# Interface mutations in a minibinder against a hydrogenase maturation protease

The starting design was an 87-residue helical minibinder, modelled with its first and third helices lying against a bacterial hydrogenase maturation protease. All structures and effects on binding described here were computed, not measured.

Target sequence: MLNNVKCLVYGYGNPGRQDDGLGVELALRIENDEYLSKYVDVDYNYQLNIEDALTISEYDLVIFADAALNIDKPYELTKIQPAHTITFTTHELSAESILALCQDLYNKKPESYILAIRGYEWEMGLPMTSKAKCNLDDAYTFLTEFIENHFSRCIAGKGI

Starting design: MSRLAREILRRLFRLYRSIRREIRQAFREGGPNAREDMRRLYEQFQDKGESLLRYFMDHSDDKRDFRFLIEVFQEQKERLLRYIRER

In silico complex, binder last:
Amino acid sequence: MLNNVKCLVYGYGNPGRQDDGLGVELALRIENDEYLSKYVDVDYNYQLNIEDALTISEYDLVIFADAALNIDKPYELTKIQPAHTITFTTHELSAESILALCQDLYNKKPESYILAIRGYEWEMGLPMTSKAKCNLDDAYTFLTEFIENHFSRCIAGKGI
Amino acid sequence: MSRLAREILRRLFRLYRSIRREIRQAFREGGPNAREDMRRLYEQFQDKGESLLRYFMDHSDDKRDFRFLIEVFQEQKERLLRYIRER
């Protein structure tokens, strides 16, 4: 299977605070996957940074992975669009604002999603909860299939 | 944001990425001068970033864009120092 689509999975959060590490742990799992790591690039940080607009401009598909407290499902994938009314704050940057900067500075709009993975506890210095680990497993399986299906759609559109 | 501010911002992003990659490489290669090399790279970032801001100041009176560029540059410096400290 030819890899004609450049894909980035960008995990963020604080691994030192239990389930807040879900996004980073997803990215690390991909980085250590012998199959996926050949076709999917990975980045991870404590938080999103303004320079990420440059990074994502080089990709066709971008998955932002993050922990979420207030979702009912084990995980949720949401397609995002550039945010049109962004008040810049150096403290909290959203994936939508990074995508908006990417569009404004580089005239690029990678197909972008947030993968929210449900977490439960956020205490410093304690391990990720067992329930969050189950959600991570489910999200990882889903994301693998999602990315492969996306590659298949792009390849099928070109023919041989 | 003005056309000039966009250009300065693009240059700050490329500069930050380039310097961070070089710092990472200096750490990975190690050696007796790794720490000094990382400091020199940080100083390079400071000098080049300040030159970009001076260029904006010399060619624009837009105080709002200038404040934004300063905030971006200050945040970049703080993050780069943390990155070096963690190495």
């Amino acid at each position: 299977m030819l890899n004609n689509v450049k894909c980035l999975v960008y995990g963020y959060g604080n691994p030192g605070r239990q389930d807040d590490g879900l996004g980073v742990e997803l990215a690390l799992r991909i980085e250590n996957d012998e199959y996926l790591s050949k076709y999917v690039d990975v980045d991870y940080n404590y938080q999103l940074n303004i320079e990420d607009a440059l990074t994502i401009s080089e990709y066709d598909l971008v998955i932002f992975a993050d922990a979420a407290l207030n979702i009912d499902k084990p995980y949720e994938l949401t397609k995002i669009q550039p945010a049109h009314t962004i008040t810049f704050t150096t403290h909290e940057l959203s994936a939508e604002s990074i995508l908006a900067l990417c569009q404004d500075l580089y005239n690029k709009k990678p197909e972008s999603y947030i993968l929210a993975i449900r977490g439960y506890e956020w205490e410093m210095g304690l391990p990720m909860t067992s329930k969050a680990k189950c959600n991570l497993d489910d999200a990882y399986t889903f994301l693998t299939e999602f990315i492969e299906n996306h590659f298949s759609r792009c390849i099928a559109g070109k023919g041989i | 944001m003005s056309r000039l501010a966009r250009e300065i911002l693009r240059r700050l992003f490329r500069l930050y990425r380039s310097i961070r990659r070089e710092i990472r490489q200096a750490f990975r290669e190690g050696g007796p001068n790794a720490r000094e090399d990382m400091r020199r790279l940080y100083e390079q970032f400071q000098d080049k970033g300040e030159s970009l801001l001076r260029y904006f100041m010399d060619h624009s009176d837009d105080k709002r864009d200038f404040r934004f560029l300063i905030e971006v540059f200050q945040e970049q410096k703080e993050r780069l120092l943390r990155y070096i400290r963690e190495r």

On binder helix 1, Phe13 lay against target Ile50, Glu51, Leu54, Leu105 and Tyr106, a largely hydrophobic patch whose Leu105 also met binder Arg6, Leu9 and Arg10. Binder Arg6 and Arg17 formed salt bridges with target Asp104 and Glu58, respectively. From helix 3, Phe68 and Val72 covered target Ile50, while Gln76 and Arg79 made polar contacts with target Glu51. Each trial mutated the best design so far, termed the working design.

## Trial 1: Arg6→Lys + Tyr16→Ile + Met57→Arg + Arg85→Pro

If tested, this variant was expected to come out ahead of the starting design, and it became the working design. Lys6 kept contact with target Leu105 but lacked the Asp104 salt bridge, and Ile16 took over the tyrosine's packing against target Glu51. Positions 57 and 85 made no stable target contact.

The binder shifted: Gln76 left target Glu51 and Phe13 left target Leu54, while Arg17 gained a hydrogen bond to target Thr55 and Arg20 reached target Asn49. Better seating of helix 1 may explain the gain, though no single mutation could be credited.

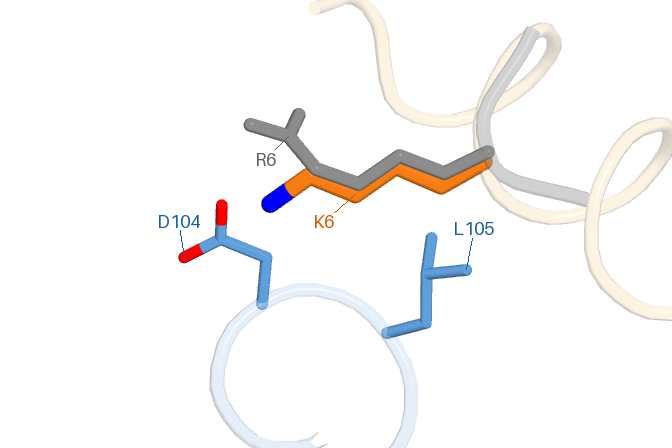
Arg6→Lys beside target Asp104 and Leu105, with the old side chain gray, the new one orange and target residues blue. Dashes in these pictures mark polar contacts in a single prediction; the text follows the consensus of the predictions, so the two can differ.

## Trial 2: Glu71→Arg + Arg79→Glu

Bearing these two charge reversals, the binder was predicted to bind with about the same strength, and the working design stood. Arg71 only grazed target Phe88, whereas the glutamate had rested on Thr89. Position 79 exchanged hydrogen bonds to target Asn49 and the Leu48 backbone for others to Gln47 and His91, suggesting that this part of helix 3 had alternative polar partners.

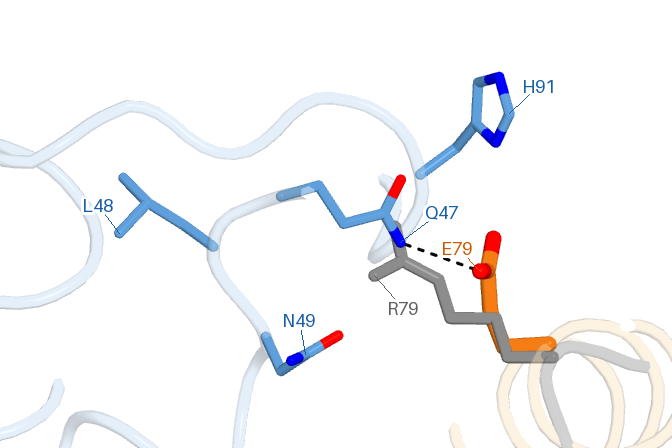
Arg79→Glu with target Gln47, Leu48, Asn49 and His91.

## Trial 3: Arg10→Gly + Arg14→Asn + Arg20→His + Glu75→Ala

Computationally, the binder carrying these mutations bound far less favorably than the working design. Gly10 lost the arginine's hydrogen bond to the target Leu105 backbone, Asn14 scarcely reached target Leu54, and His20 lost the salt bridge to target Glu51. Ala75 settled on target Thr89 and binder Arg79 took up Glu51, apparently too little to offset the shorter side chains on helix 1.

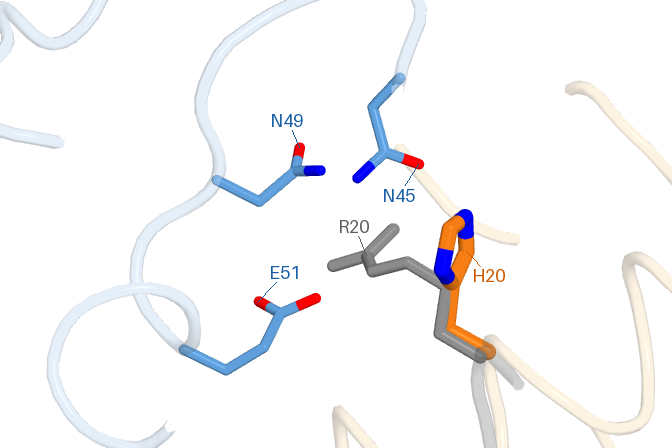
Arg20→His with target Asn45, Asn49 and Glu51.

## Trial 4: Lys6→Phe + Arg10→Asn + Arg24→Glu + Tyr83→Ile

This combination was expected to fall far behind the working design if tested. Phe6 lay against target Leu105 and Tyr106, but Asn10 replaced the arginine's packing and backbone bond with a hydrogen bond to target Tyr106. Glu24 lost the salt bridge to target Asp43 and the bond to the Tyr44 backbone, and position 83 had no lasting contact. The added aromatic packing seemingly could not replace the two arginines.

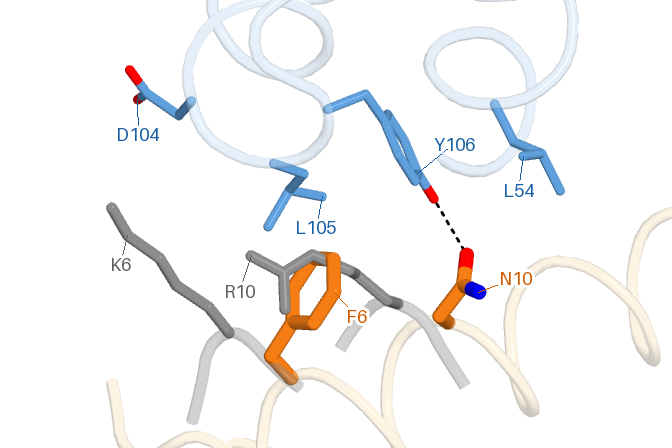
Arg10→Asn and Lys6→Phe with target Leu54, Asp104, Leu105 and Tyr106.

## Trial 5: Arg20→Pro + Glu75→Asp

With this pair of substitutions, the binder was predicted to bind much less strongly than the working design. Pro20 gave up target Asn49 and Glu51, and binder Arg24 lost its bond to the target Tyr44 backbone, although Asp75 met target Thr90. Proline lacks the amide hydrogen needed within a helix, so it may also have distorted helix 1.

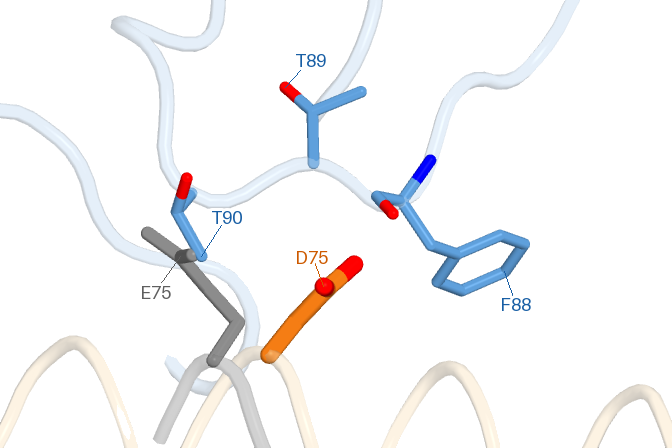
Glu75→Asp with target Phe88, Thr89 and Thr90.

## Trial 6: Phe13→Tyr + Arg28→Gln + Val72→Ile + Glu75→Pro

In the calculations, this variant compared very unfavorably with the working design. It could not be placed reliably on the target, so no new contacts were available to explain the result. Of the original residues, only Phe13 had made substantial contact. A hydroxyl in its hydrophobic surroundings and a proline within helix 3 were both plausible liabilities.

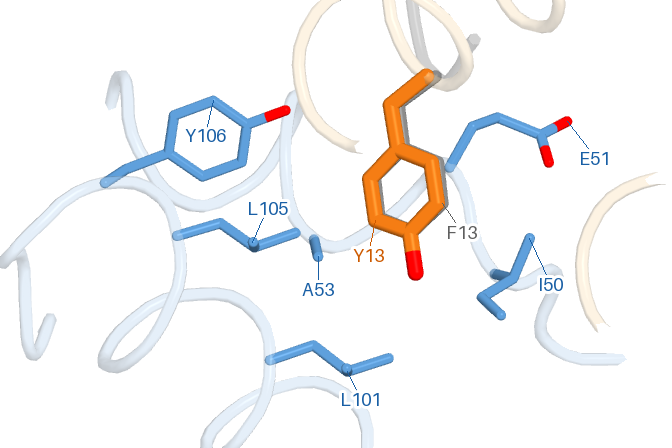
Phe13→Tyr with target Ile50, Glu51, Leu105 and Tyr106.

## Trial 7: Lys6→Glu + Phe13→Val + Arg17→Glu + Arg20→Leu

The prediction placed this variant far behind the working design. Glu6 brought a like charge close to target Asp104, while Glu17 and Leu20 forfeited the salt bridges to target Glu58 and Glu51. Val13 retained only target Ile50 and Glu51, and the binder shifted. Making helix 1 more negative probably suited this acidic surface poorly.

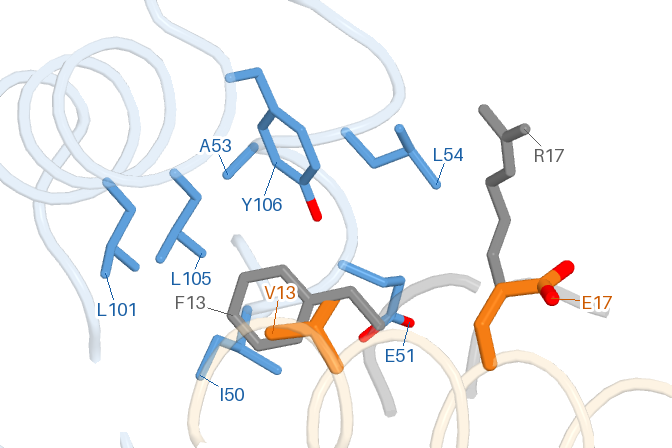
Phe13→Val and Arg17→Glu with target Ile50, Glu51, Leu54, Leu105 and Tyr106.

## Trial 8: Leu9→Met + Glu71→Gly + Gln76→His + Arg79→Gln

Bearing these mutations, the binder was modelled as binding less strongly than the working design. Met9 stayed on target Leu105, Gly71 lost target Thr89, and His76 traded packing on target Ile50 for a hydrogen bond to Glu51. Gln79 merely brushed target Gln47. Reduced packing, or a helix loosened by glycine, could have contributed.

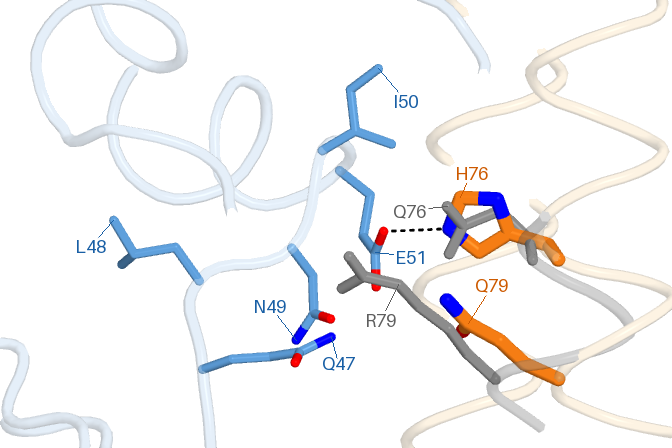
Arg79→Gln and Gln76→His with target Gln47, Leu48, Asn49, Ile50 and Glu51.

## Trial 9: Lys6→Phe + Arg17→Gln + Arg28→Leu + Glu71→Thr

Computed binding for this variant was far less favorable than for the working design. Gln17 preserved contacts with target Glu51, Leu54 and Thr55 but, being neutral, could not form the Glu58 salt bridge. Phe6 remained on target Leu105, while Leu28 and Thr71 made no persistent contact. The missing charge pair was a likely contributor, though its share was unresolved.

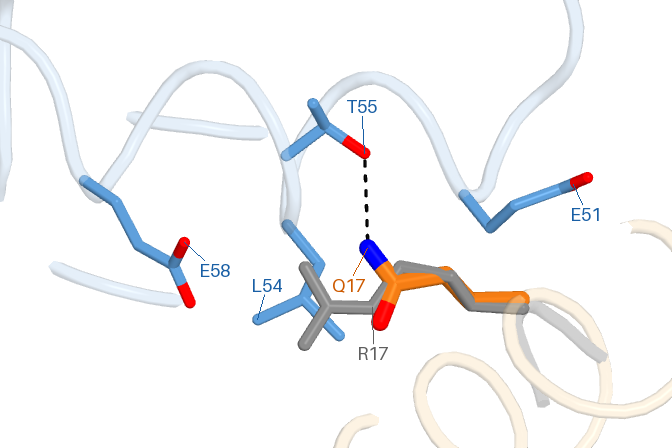
Arg17→Gln with target Glu51, Leu54, Thr55 and Glu58.

## Trial 10: Phe13→Tyr + Val72→Ala

If tested, this double mutant was expected to trail the working design. Tyr13 kept target Ile50, Glu51 and Leu105 but lost Tyr106. Ala72 skimmed target Phe88 and Thr89 instead of Ile50. These modest contact changes explained little, although the cost of shielding a hydroxyl from water, or the smaller side chain at position 72, may have mattered.

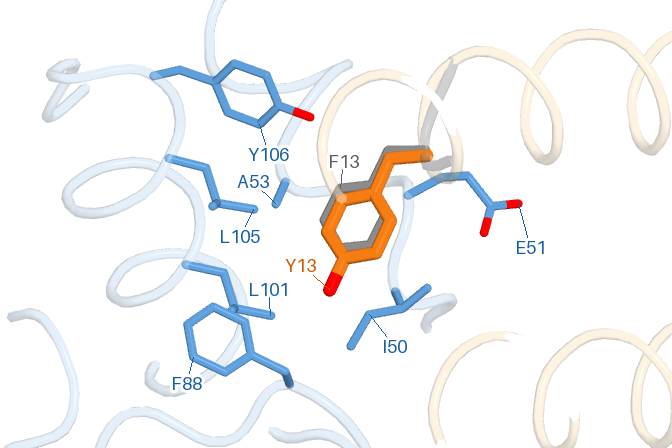
Phe13→Tyr with target Ile50, Glu51, Phe88, Leu105 and Tyr106.

## Trial 11: Lys6→Gln + Leu9→Phe + Arg10→Leu + Arg24→His

With these substitutions, predicted binding was much weaker than that of the working design. No dependable arrangement of the complex emerged, leaving the cause uncertain. Binder positions 6, 9 and 10 had all converged on target Leu105, and Arg24 had held target Asp43 and Tyr44, so helix 1 may have lost its hold at both ends.

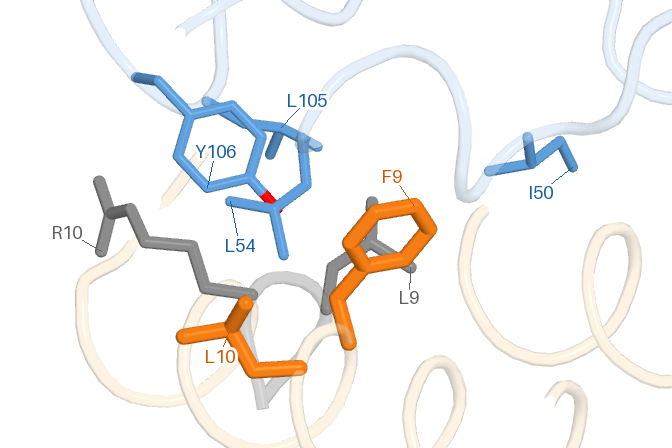
Leu9→Phe and Arg10→Leu with target Ile50, Leu54, Leu105 and Tyr106.

## Trial 12: Leu9→Arg + Arg17→Glu + Glu71→Gln + Arg79→Gln

Computationally, this binder fared far worse than the working design. Its placement was too uncertain for contacts to be assigned. Judging from the working design, Arg9 would have put a charge against hydrophobic target Leu105, and Glu17 could have turned attraction to target Glu58 into repulsion.

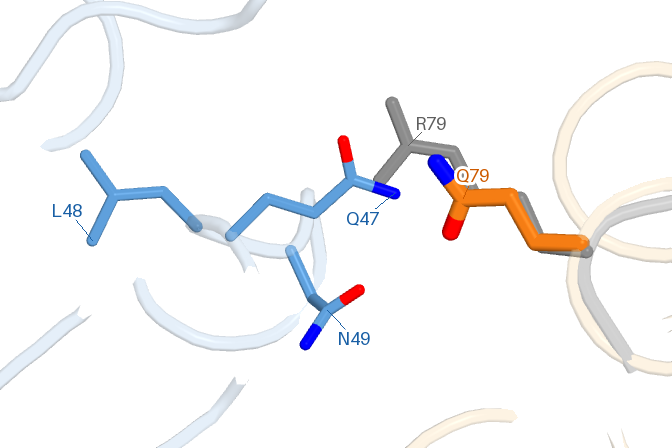
Arg79→Gln, overlaid on the working design's pose, with target Gln47, Leu48 and Asn49.

## Trial 13: Arg10→Leu + Val72→Tyr

This pair was expected to leave the binder far behind the working design. Leu10 still lay against target Leu105 and Tyr106, but its side chain could not donate the backbone hydrogen bond. Tyr72 engaged target Ile50 and Glu51, while binder Leu9, Arg17 and Arg20 each lost packing. The missing bond, displacement by the bulky tyrosine, or both may have been responsible.

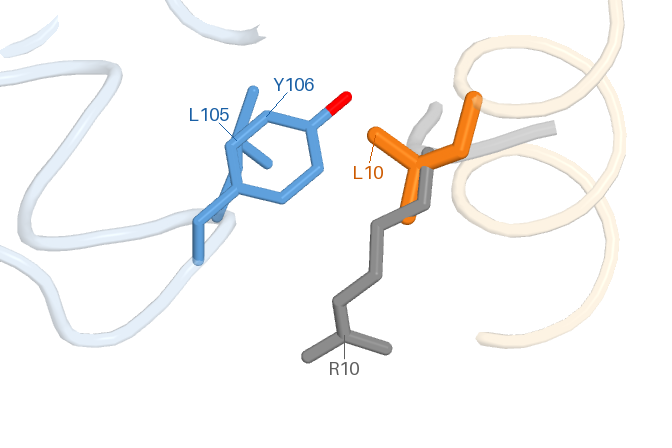
Arg10→Leu with target Leu105 and Tyr106.

## Trial 14: Leu9→Ala + Arg10→Ile + Arg20→Ile + Tyr83→Arg

Bearing these mutations, the binder was predicted to hold the target much more weakly than the working design did. Ala9 and Ile10 remained against target Leu105, but the bond to its backbone disappeared. Ile20 lost the salt bridge to target Glu51, and Arg83 hardly reached target Asn45. Hydrophobic side chains again appeared to be poor substitutes for the arginines' polar tips.

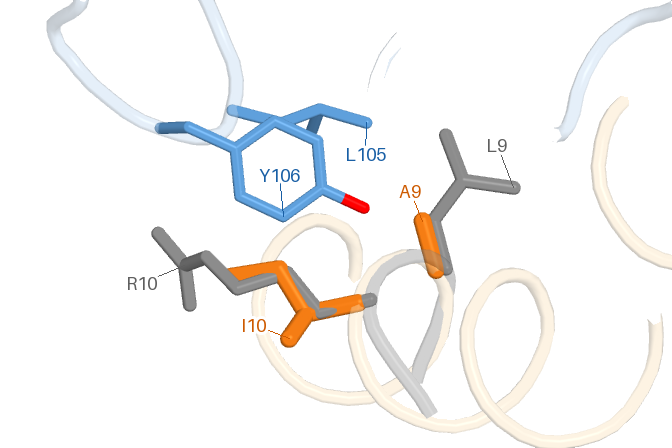
Arg10→Ile and Leu9→Ala with target Leu105 and Tyr106.

## Trial 15: Arg17→Gln + Glu75→Asp

In the model, this variant bound less favorably than the working design. Asp75, like the glutamate, only skirted target Phe88 and Thr89. Gln17 lost the salt bridge to target Glu58 while keeping its other partners. That bridge was therefore the likeliest explanation, and a new one between binder Lys6 and target Asp104 apparently did not compensate.

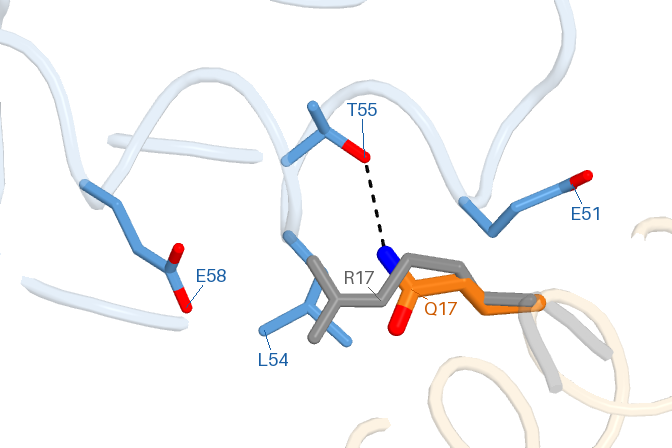
Arg17→Gln beside target Glu51, Leu54, Thr55 and Glu58.

## Trial 16: Arg10→Ser + Arg17→Lys

If tested, this variant was expected to finish far behind the working design. Ser10 hydrogen-bonded to target Tyr106 but no longer reached Leu105. Lys17, although still positive, kept only the bond to target Thr55, losing Glu51, Leu54 and Glu58. Arginine's reach and broad guanidinium group thus seemed important, though the two mutations could not be separated.

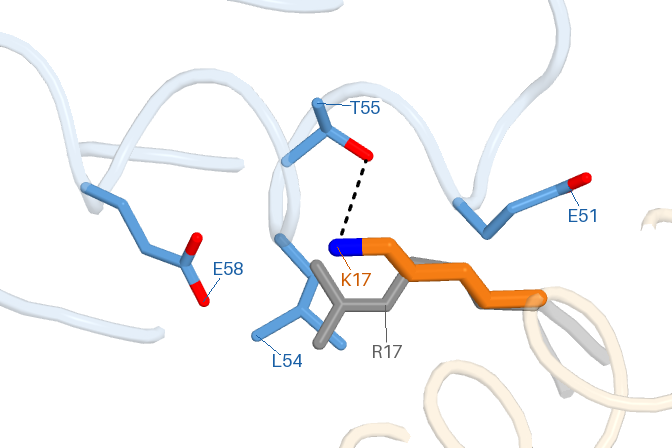
Arg17→Lys with target Glu51, Leu54, Thr55 and Glu58.

## Trial 17: Phe13→Leu + Arg79→Gln

With these two substitutions, the binder was predicted to bind more strongly than the working design, which it replaced. Leu13 kept target Ile50 and Glu51 but relinquished Leu105 and Tyr106. Gln79 lost the hydrogen bonds to target Leu48 and Asn49, lying lightly against Gln47, Asn49 and Thr90. The contacts did not explain the gain. Leucine may have fitted more comfortably, but neither mutation was tried alone.

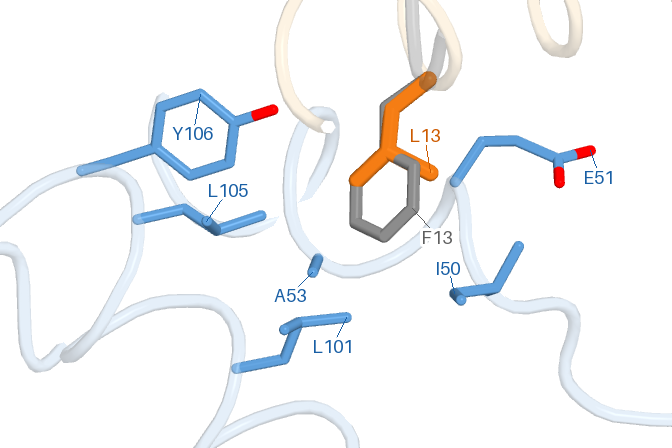
Phe13→Leu with target Ile50, Glu51, Leu105 and Tyr106.

## Trial 18: Gln46→Glu + Asp65→Thr

Computationally, the binder carrying this pair bound comparably to the new working design, which was retained. Neither position 46 on helix 2 nor position 65 on helix 3 made sustained target contact before or after mutation, consistent with the neutral result.

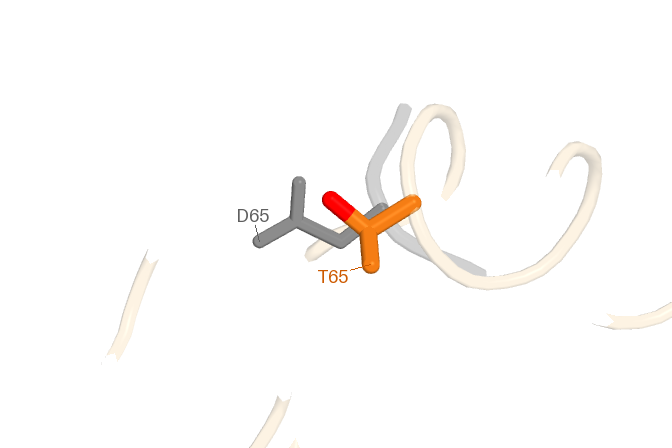
Asp65→Thr, with no target residue near enough to be drawn.

## The final design and what the predictions favor

The best design came from trial 17 and carried Arg6→Lys + Phe13→Leu + Tyr16→Ile + Met57→Arg + Arg79→Gln + Arg85→Pro. It was predicted to bind better than the starting design, with a confidently modelled interface.

Final design: MSRLAKEILRRLLRLIRSIRREIRQAFREGGPNAREDMRRLYEQFQDKGESLLRYFRDHSDDKRDFRFLIEVFQEQKEQLLRYIPER

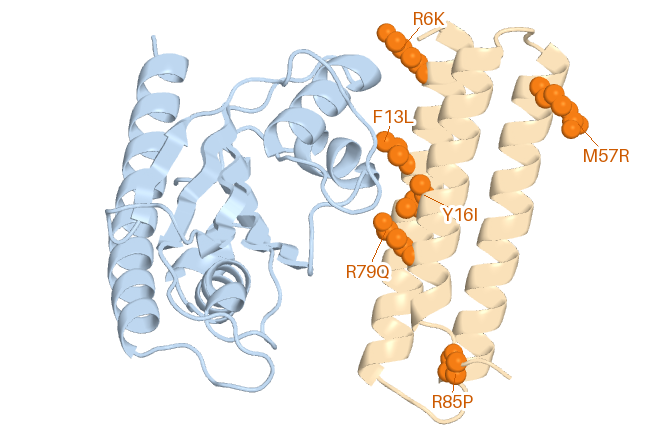
The final complex, with the target pale blue, the binder pale orange and side chains that differ from the start as orange spheres.

The predictions favor a row of arginines along binder helix 1, combining side-chain packing with polar bonds. Arg10 lay on target Leu105 and Tyr106 and bonded to the Leu105 backbone. Arg17 spanned target Glu51, Leu54, Thr55 and Glu58, and Arg20 paired with target Glu51. Every variant replacing one of these fared worse, although each also carried other mutations. Arg24 extended the row to target Tyr44 and Asn45, but its importance was less clear because it was only mutated together with Arg10.

Between the arginines, the predictions favor medium-sized hydrophobic residues: Leu9 on target Leu105, Leu13 on target Ile50 and Glu51, and Ile16 on target Glu51. Position 13 did not require an aromatic ring. On helix 3, Phe68 and Val72 supplied hydrophobic cover for target Phe88 and Ile50, while positions 71 and 79 tolerated a joint charge reversal.

The predictions argue against shortening or neutralizing the central arginines, placing acidic residues opposite target Glu58 or Asp104, and, more tentatively, introducing tyrosine at position 13 or proline or glycine within the contacting helices.